The target is a DUF4926 domain-containing protein from Cyanobacteriota.

Target sequence: MIKPELFDLVELLVDLPEYNLIMGEQGTIVEDYNDGCYEIEFSNDRGETIALCPLPMQQFIVIWKAKSKTWLSLIS

Starting nanobody, numbered sequentially along the chain: EVQLQASGGGLVQAGGSLRLSCAASGRLSDFSIVAWFRQAPGKEREFVTAIIWGLGNTSYTDSVKGRFTISRDNAKNTVYLEMNSLKPEDTAVYYCATREVGYGGSVRIAEIYTYWGQGTQVTVSS

Structure prediction before any mutation:
Amino acid sequence: MIKPELFDLVELLVDLPEYNLIMGEQGTIVEDYNDGCYEIEFSNDRGETIALCPLPMQQFIVIWKAKSKTWLSLIS
Amino acid sequence: EVQLQASGGGLVQAGGSLRLSCAASGRLSDFSIVAWFRQAPGKEREFVTAIIWGLGNTSYTDSVKGRFTISRDNAKNTVYLEMNSLKPEDTAVYYCATREVGYGGSVRIAEIYTYWGQGTQVTVSS
């Protein structure tokens, strides 16, 4: 499991109806709370912020690493 | 390359049940998303439900929550849709489709799914 880090791109693994977010939506890590929870910024197709969500790491998966600027292979 | 085959449709009375199958040929990864969409005559294709193959996480459209259940059988490389308490408005051609996590956006966006199966007709009579 890749450790989530600031500015990584993530994909949501659950629906979040309270934020009007749906599984598969992509966001960016903007805060690490140092307890396995992260603040994720979700944006629409035009780059407008639609939600800022504190999420446990079990609810998303890292798909792009900001530090190395690499897309992660998710094929197991 | 994945090929998908949806089956199990039929005619059923309102309140009845059906189970649809989506058999995949080729390898699904743990991060493959398999979804069911449906299309009634004269309407746009709409999202029904999705599952992330290896993780088991699911998403449902509101109109089917509590009535439909998506599941998978890893050994048979197959996704199922259990449909209970069927209503006439559930009448549609049902399609299964797949995409990978990381390639799109919301699981509800049909245009980003890479592989589609042929549909299976579900008809619910009143």

Binding was never measured, so every structure and outcome described here is a computed prediction.

## Candidate 1: Y103N

The binder's Y103, in CDR3, only grazed the target's E11 and Q26. Y103N in the binder was expected to leave affinity for the target essentially intact, and the starting design remained the baseline, the best design so far. The asparagine still brushed E11. The aromatic ring had probably contributed little at this distance.

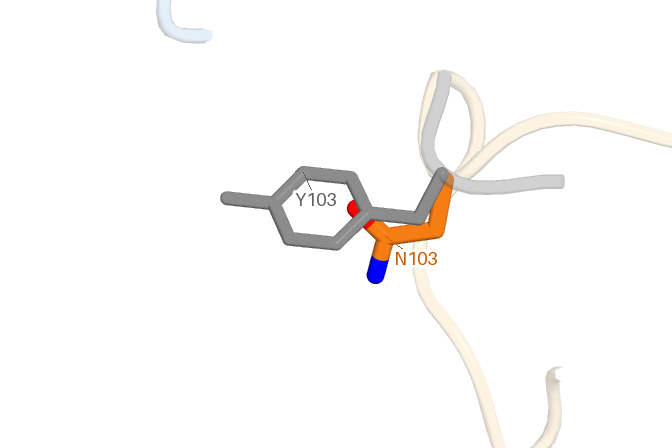
Y103N, with the old side chain gray and the new one orange; target residues, blue in these close-ups, are too distant to appear here. Each close-up shows one of several predicted models, with close polar atoms joined by dashes; only those that persist from model to model count as bonds in the text.

## Candidate 2: S29P+I52F

The binder's S29, in CDR1, rested against the target's I75, while I52, in CDR2, lay on the target's L13 and M23. Our model suggested that S29P+I52F hindered recognition of the target, and the pair was dropped. P29 made no lasting contact, F52 kept L13 but lost M23, and the binder's V101 came away from the target's L74. Proline may have constrained CDR1, or the ring may have fitted the hydrophobic patch poorly.

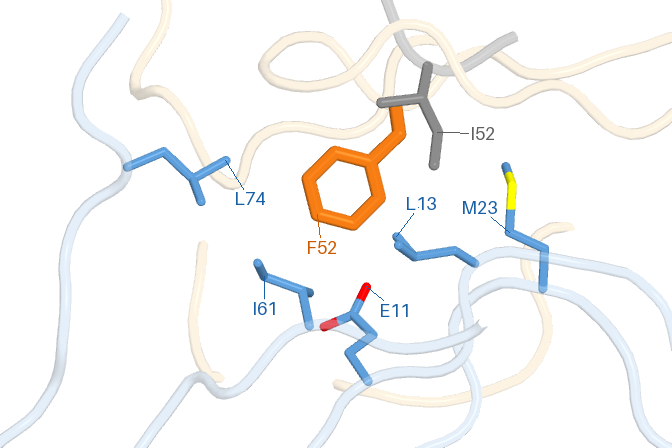
I52F beside the target's E11, L13, M23, I61 and L74.

## Candidate 3: S29V+S59I

Here the binder's S29, next to the target's I75, changed together with S59 in CDR2, which hydrogen-bonded to the target's D15 and touched M23. In the S29V+S59I variant, the binder's predicted hold on the target was much weaker, so neither swap was kept. The model could not place the binder reliably. Isoleucine has no hydroxyl to offer D15, a plausible cost, although S29V may share the blame.

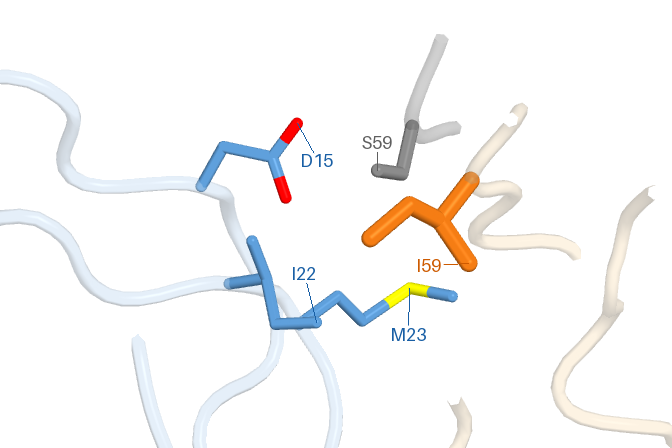
S59I near the target's D15, I22 and M23.

## Candidate 4: F31L

The binder's F31, in CDR1, sat against the target's I61 and L74. When introduced into this binder, F31L had no appreciable effect on predicted binding, and the baseline kept its phenylalanine. Leucine reached both of the same partners, suggesting that this aliphatic patch needed hydrophobic bulk more than an aromatic ring.

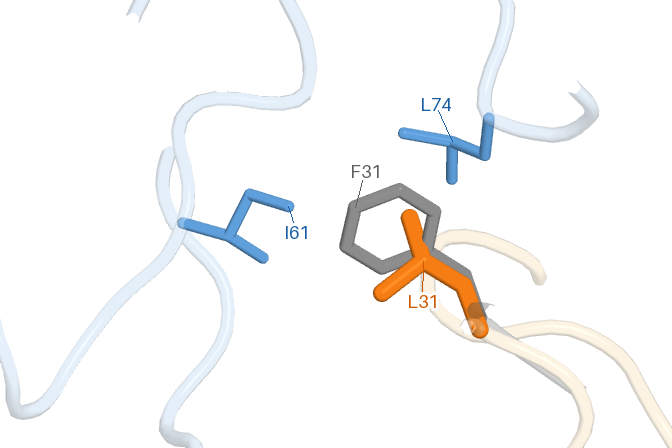
F31L with the target's I61 and L74.

## Candidate 5: S106N

In CDR3, the binder's S106 lay against the target's I22 and E25. Relative to the baseline, S106N raised predicted affinity for the target, and this design became the new baseline. Asparagine touched the same residues, with no new hydrogen bond evident. Its slightly larger side chain may have filled the space better while staying polar enough to sit beside a glutamate.

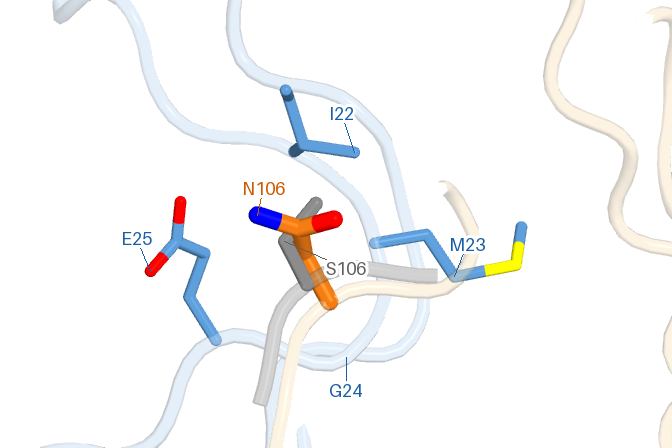
S106N alongside the target's I22, M23, G24 and E25.

## Candidate 6: R108Y

Further along CDR3, the binder's R108 leaned on the target's I22. With R108Y, the binder was predicted to grip the target less well, and the baseline stood. Tyrosine still met I22, and the binder's V101 gained contact with the target's L13, so the contacts did not explain the decline. Losing a positive charge near an acidic target is one possibility.

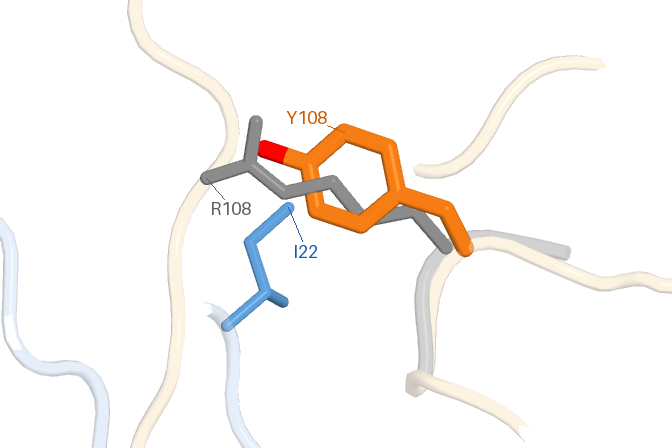
R108Y next to the target's I22.

## Candidate 7: V107W

The binder's V107, in CDR3, formed a backbone-to-backbone hydrogen bond with the target's M23 and also nestled against that residue. V107W was expected to lower affinity for the target sharply and was discarded. No dependable bound arrangement emerged. A backbone bond holds the chains close together, so there was probably too little room for tryptophan's large indole ring.

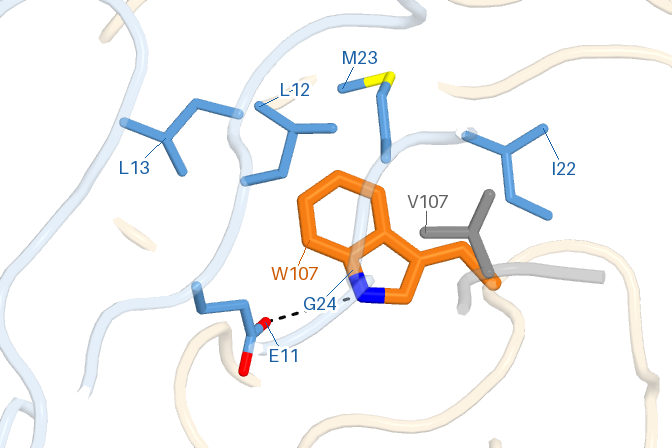
V107W among the target's E11, L13, I22, M23 and G24.

## Candidate 8: R108W

This swap again replaced the binder's arginine beside the target's I22. Our model suggested that R108W severely hindered recognition of the target, and it went no further. The binder's position on the target became uncertain. Like tyrosine, tryptophan removed the charge, and its broader ring may have been harder still to accommodate. A hydrophobic neighbor, it seemed, was not reason enough to add a large hydrophobic side chain.

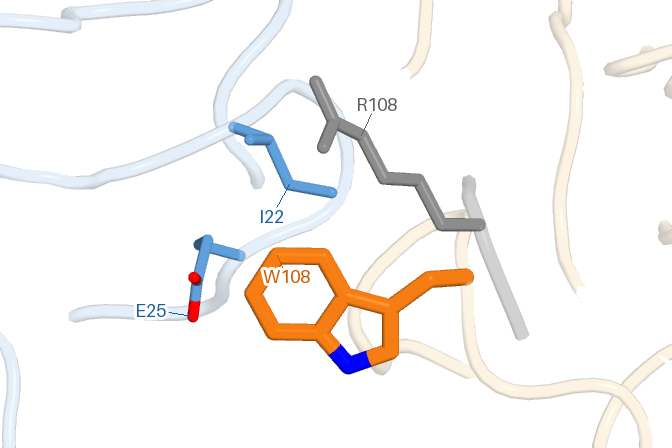
R108W near the target's I22 and E25.

## Candidate 9: N57Q

The binder's N57, in CDR2, hydrogen-bonded to the backbone of the target's L13. In the N57Q variant, the modelled hold on the target was weaker, so asparagine stayed. Glutamine lost that bond and settled against the target's V14 instead. Both side chains end in an amide, but the extra methylene probably carried it past its partner. Hydrogen bonds depend on reach as well as chemistry.

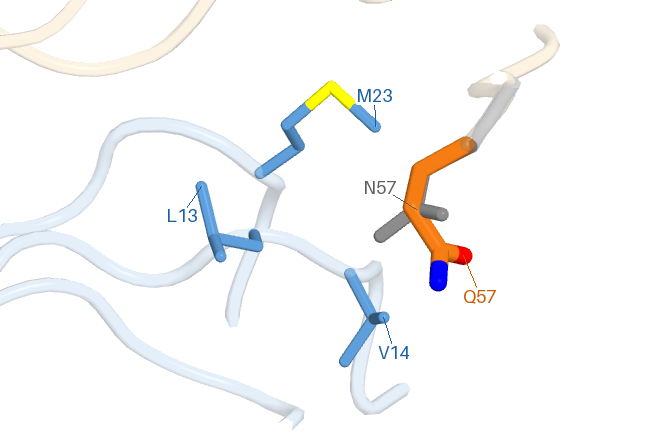
N57Q with the target's L13, V14 and M23.

## Candidate 10: N106L

The baseline's N106 rested on the target's I22 and E25. When introduced into this binder, N106L greatly impaired predicted binding, and it was set aside. The model gave no trustworthy complex to inspect. Leucine is close to asparagine in size but cannot hydrogen-bond through its side chain. Since serine and asparagine both fared better, the position probably needed polarity next to E25.

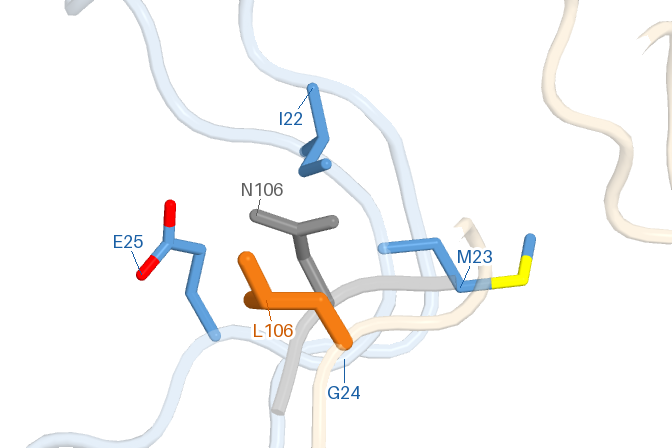
N106L beside the target's I22, M23, G24 and E25.

## Candidate 11: E100P+R108Y

Both swaps fell in CDR3, where the binder's E100 touched the target's I75 and R108 touched the target's I22. Against the baseline, E100P+R108Y lowered computed affinity steeply and was not adopted. The binding geometry could not be settled. R108Y alone had cost less, which pointed to the proline as an added burden. It removes a backbone NH and restricts the chain, and may have distorted the loop.

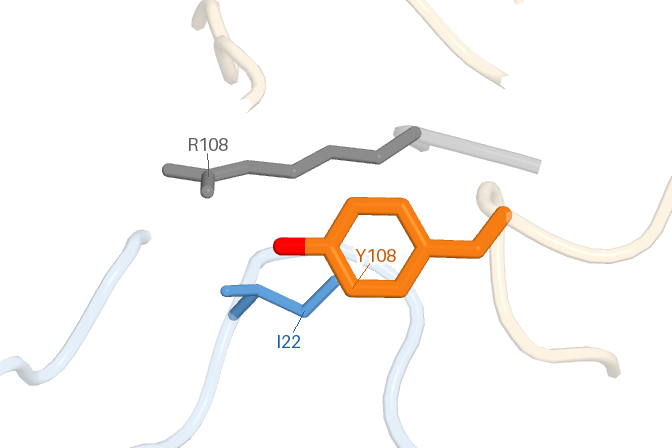
R108Y, one swap of the pair, with the target's I22.

## Candidate 12: R108Y+I112T

The binder's R108 lay on the target's I22, whereas I112, late in CDR3, had no consistent contact with the target. With R108Y+I112T, the binder was predicted to grip the target better, and both swaps entered the baseline. Y108 kept the I22 contact, and T112 stayed off the interface. Because R108Y alone had been unfavorable on the same baseline, I112T made the difference, at least alongside tyrosine. The contacts did not show how, but the smaller, polar threonine may have helped the loop settle.

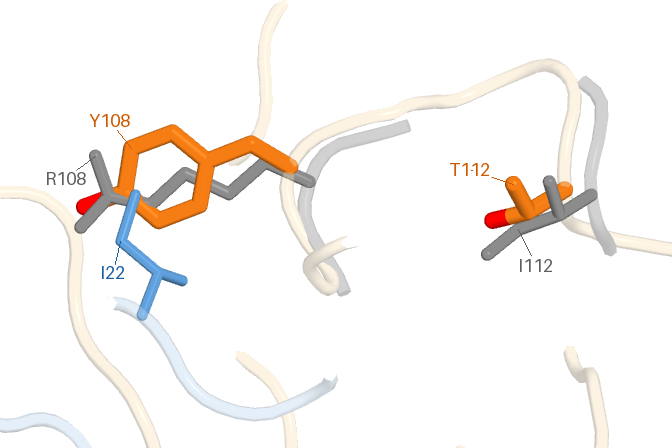
R108Y+I112T, with the target's I22.

## Candidate 13: F31M+G102L

The binder's F31 covered the target's I61 and L74, and G102, in CDR3, hydrogen-bonded through its backbone to the target's E11. F31M+G102L was expected to lower affinity for the target substantially, and the baseline was retained. M31 kept only L74. L102 met the target's I63, S73 and L74, but the E11 bond was gone. Glycine may have allowed a close approach that leucine blocked, though the swaps' effects could not be separated. New hydrophobic contacts did not make up for the losses.

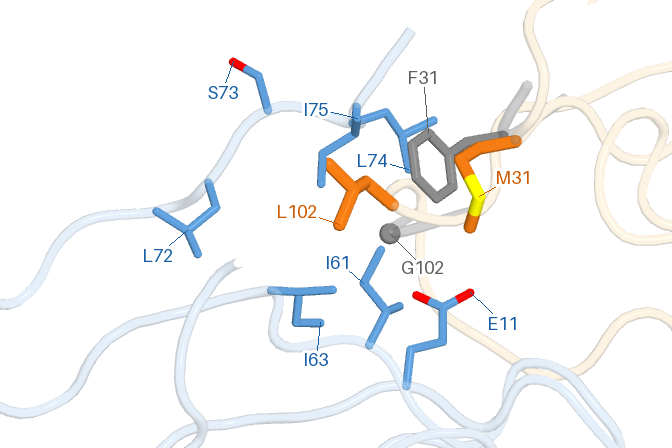
F31M+G102L among the target's E11, I61, I63, S73 and L74.

## Candidate 14: S29Y+I52E

By now the binder's S29 only skimmed the target's L74 and I75, while I52 still lay on the target's L13 and M23. Our model suggested that S29Y+I52E strongly hindered recognition of the target, and both swaps were abandoned. The model found no convincing way to seat the binder. A carboxylate pressed against hydrophobic residues would shed water without gaining a partner, a likely penalty, but the bulky Y29 could also have contributed.

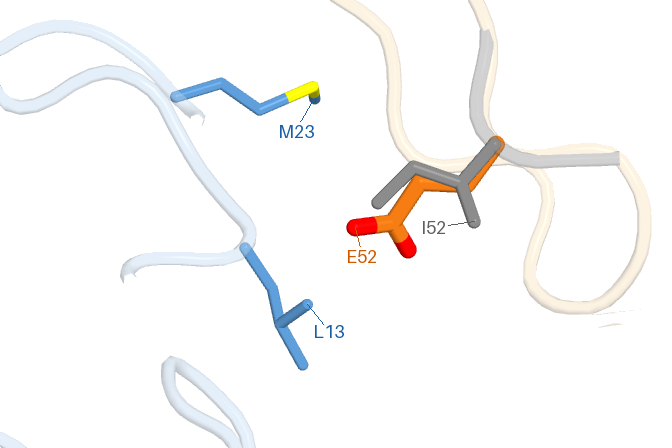
I52E laid onto the earlier design's pose, with the target's L13 and M23.

## Candidate 15: Y103R

The binder's Y103 remained at the fringe of the target's E11 and Q26. In the Y103R variant, the predicted hold on the target was stronger, and the swap joined the baseline. Arginine touched those residues just as lightly. However, the binder's G105 gained a backbone-to-backbone hydrogen bond with the target's G24, while the binder's V101 lost contact with E11. The loop had apparently shifted. Attraction to the acidic E11 could explain why arginine helped where neutral asparagine had not, although R103 formed no salt bridge.

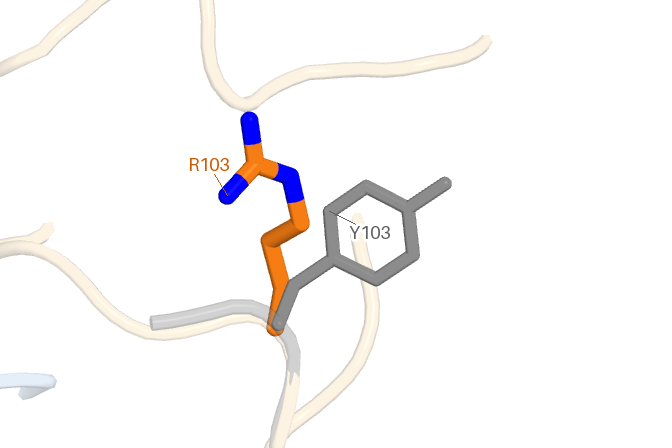
Y103R, with no target residue near enough to be drawn.

## Candidate 16: Y108V

The baseline's Y108 lay against the target's I22. When introduced into this binder, Y108V badly impaired modelled binding and was rejected. Valine still touched I22, but the bond between the binder's G105 and the target's G24 disappeared. The binder's V101 regained the target's E11, and the binder's N106 formed a hydrogen bond to the target's E25, yet these did not compensate. The short, branched valine may have supported the loop less well than tyrosine.

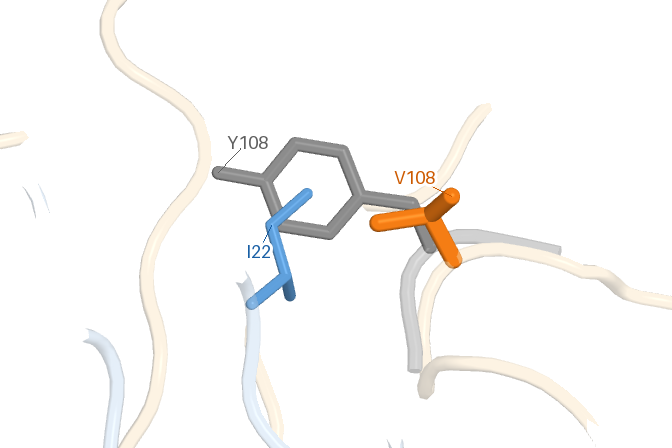
Y108V next to the target's I22.

## What this target wants from a binder

The best design overall was candidate 15, carrying Y103R+S106N+R108Y+I112T. It was predicted to bind far better than the starting nanobody, with a confidently modelled interface.

Final sequence: EVQLQASGGGLVQAGGSLRLSCAASGRLSDFSIVAWFRQAPGKEREFVTAIIWGLGNTSYTDSVKGRFTISRDNAKNTVYLEMNSLKPEDTAVYYCATREVGRGGNVYIAETYTYWGQGTQVTVSS

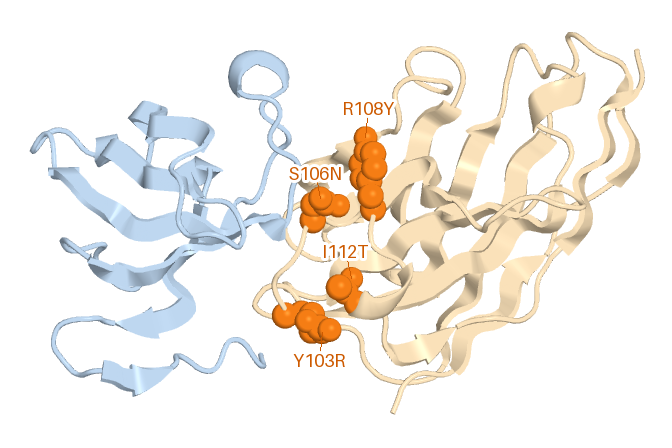
The final complex, with the target pale blue, the binder pale orange and the side chains that differ from the start as orange spheres.

The predictions favored a CDR3 lying close against the target. The binder's R99 formed a salt bridge with the target's E11, which also bonded to the backbones of the binder's G102 and G104. The binder's G105 and V107 paired with the backbone of the target's G24 and M23. These positions are best kept as they are, with a compact residue at 107, polar asparagine at 106 and arginine at 103. At binder position 108, beside the target's I22, tyrosine was favored over arginine only when accompanied by T112.

Elsewhere, the predictions favored hydrophobic cover flanked by short polar side chains. Phenylalanine or leucine at binder position 31 suited the target's I61 and L74, while the binder's I52, L55 and V101 gathered on the target's L13. The binder's N57 and S59 supplied hydrogen bonds to the target's L13 backbone and D15, and the backbone of the binder's D30 bonded to the target's S76.

The model disfavored tryptophan at binder positions 107 and 108, valine at 108, leucine at 106 and the longer glutamine at 57. Proline at 100, leucine at 102, isoleucine at 59 and a ring or charge at 52 also looked risky, though each was tested only alongside another swap.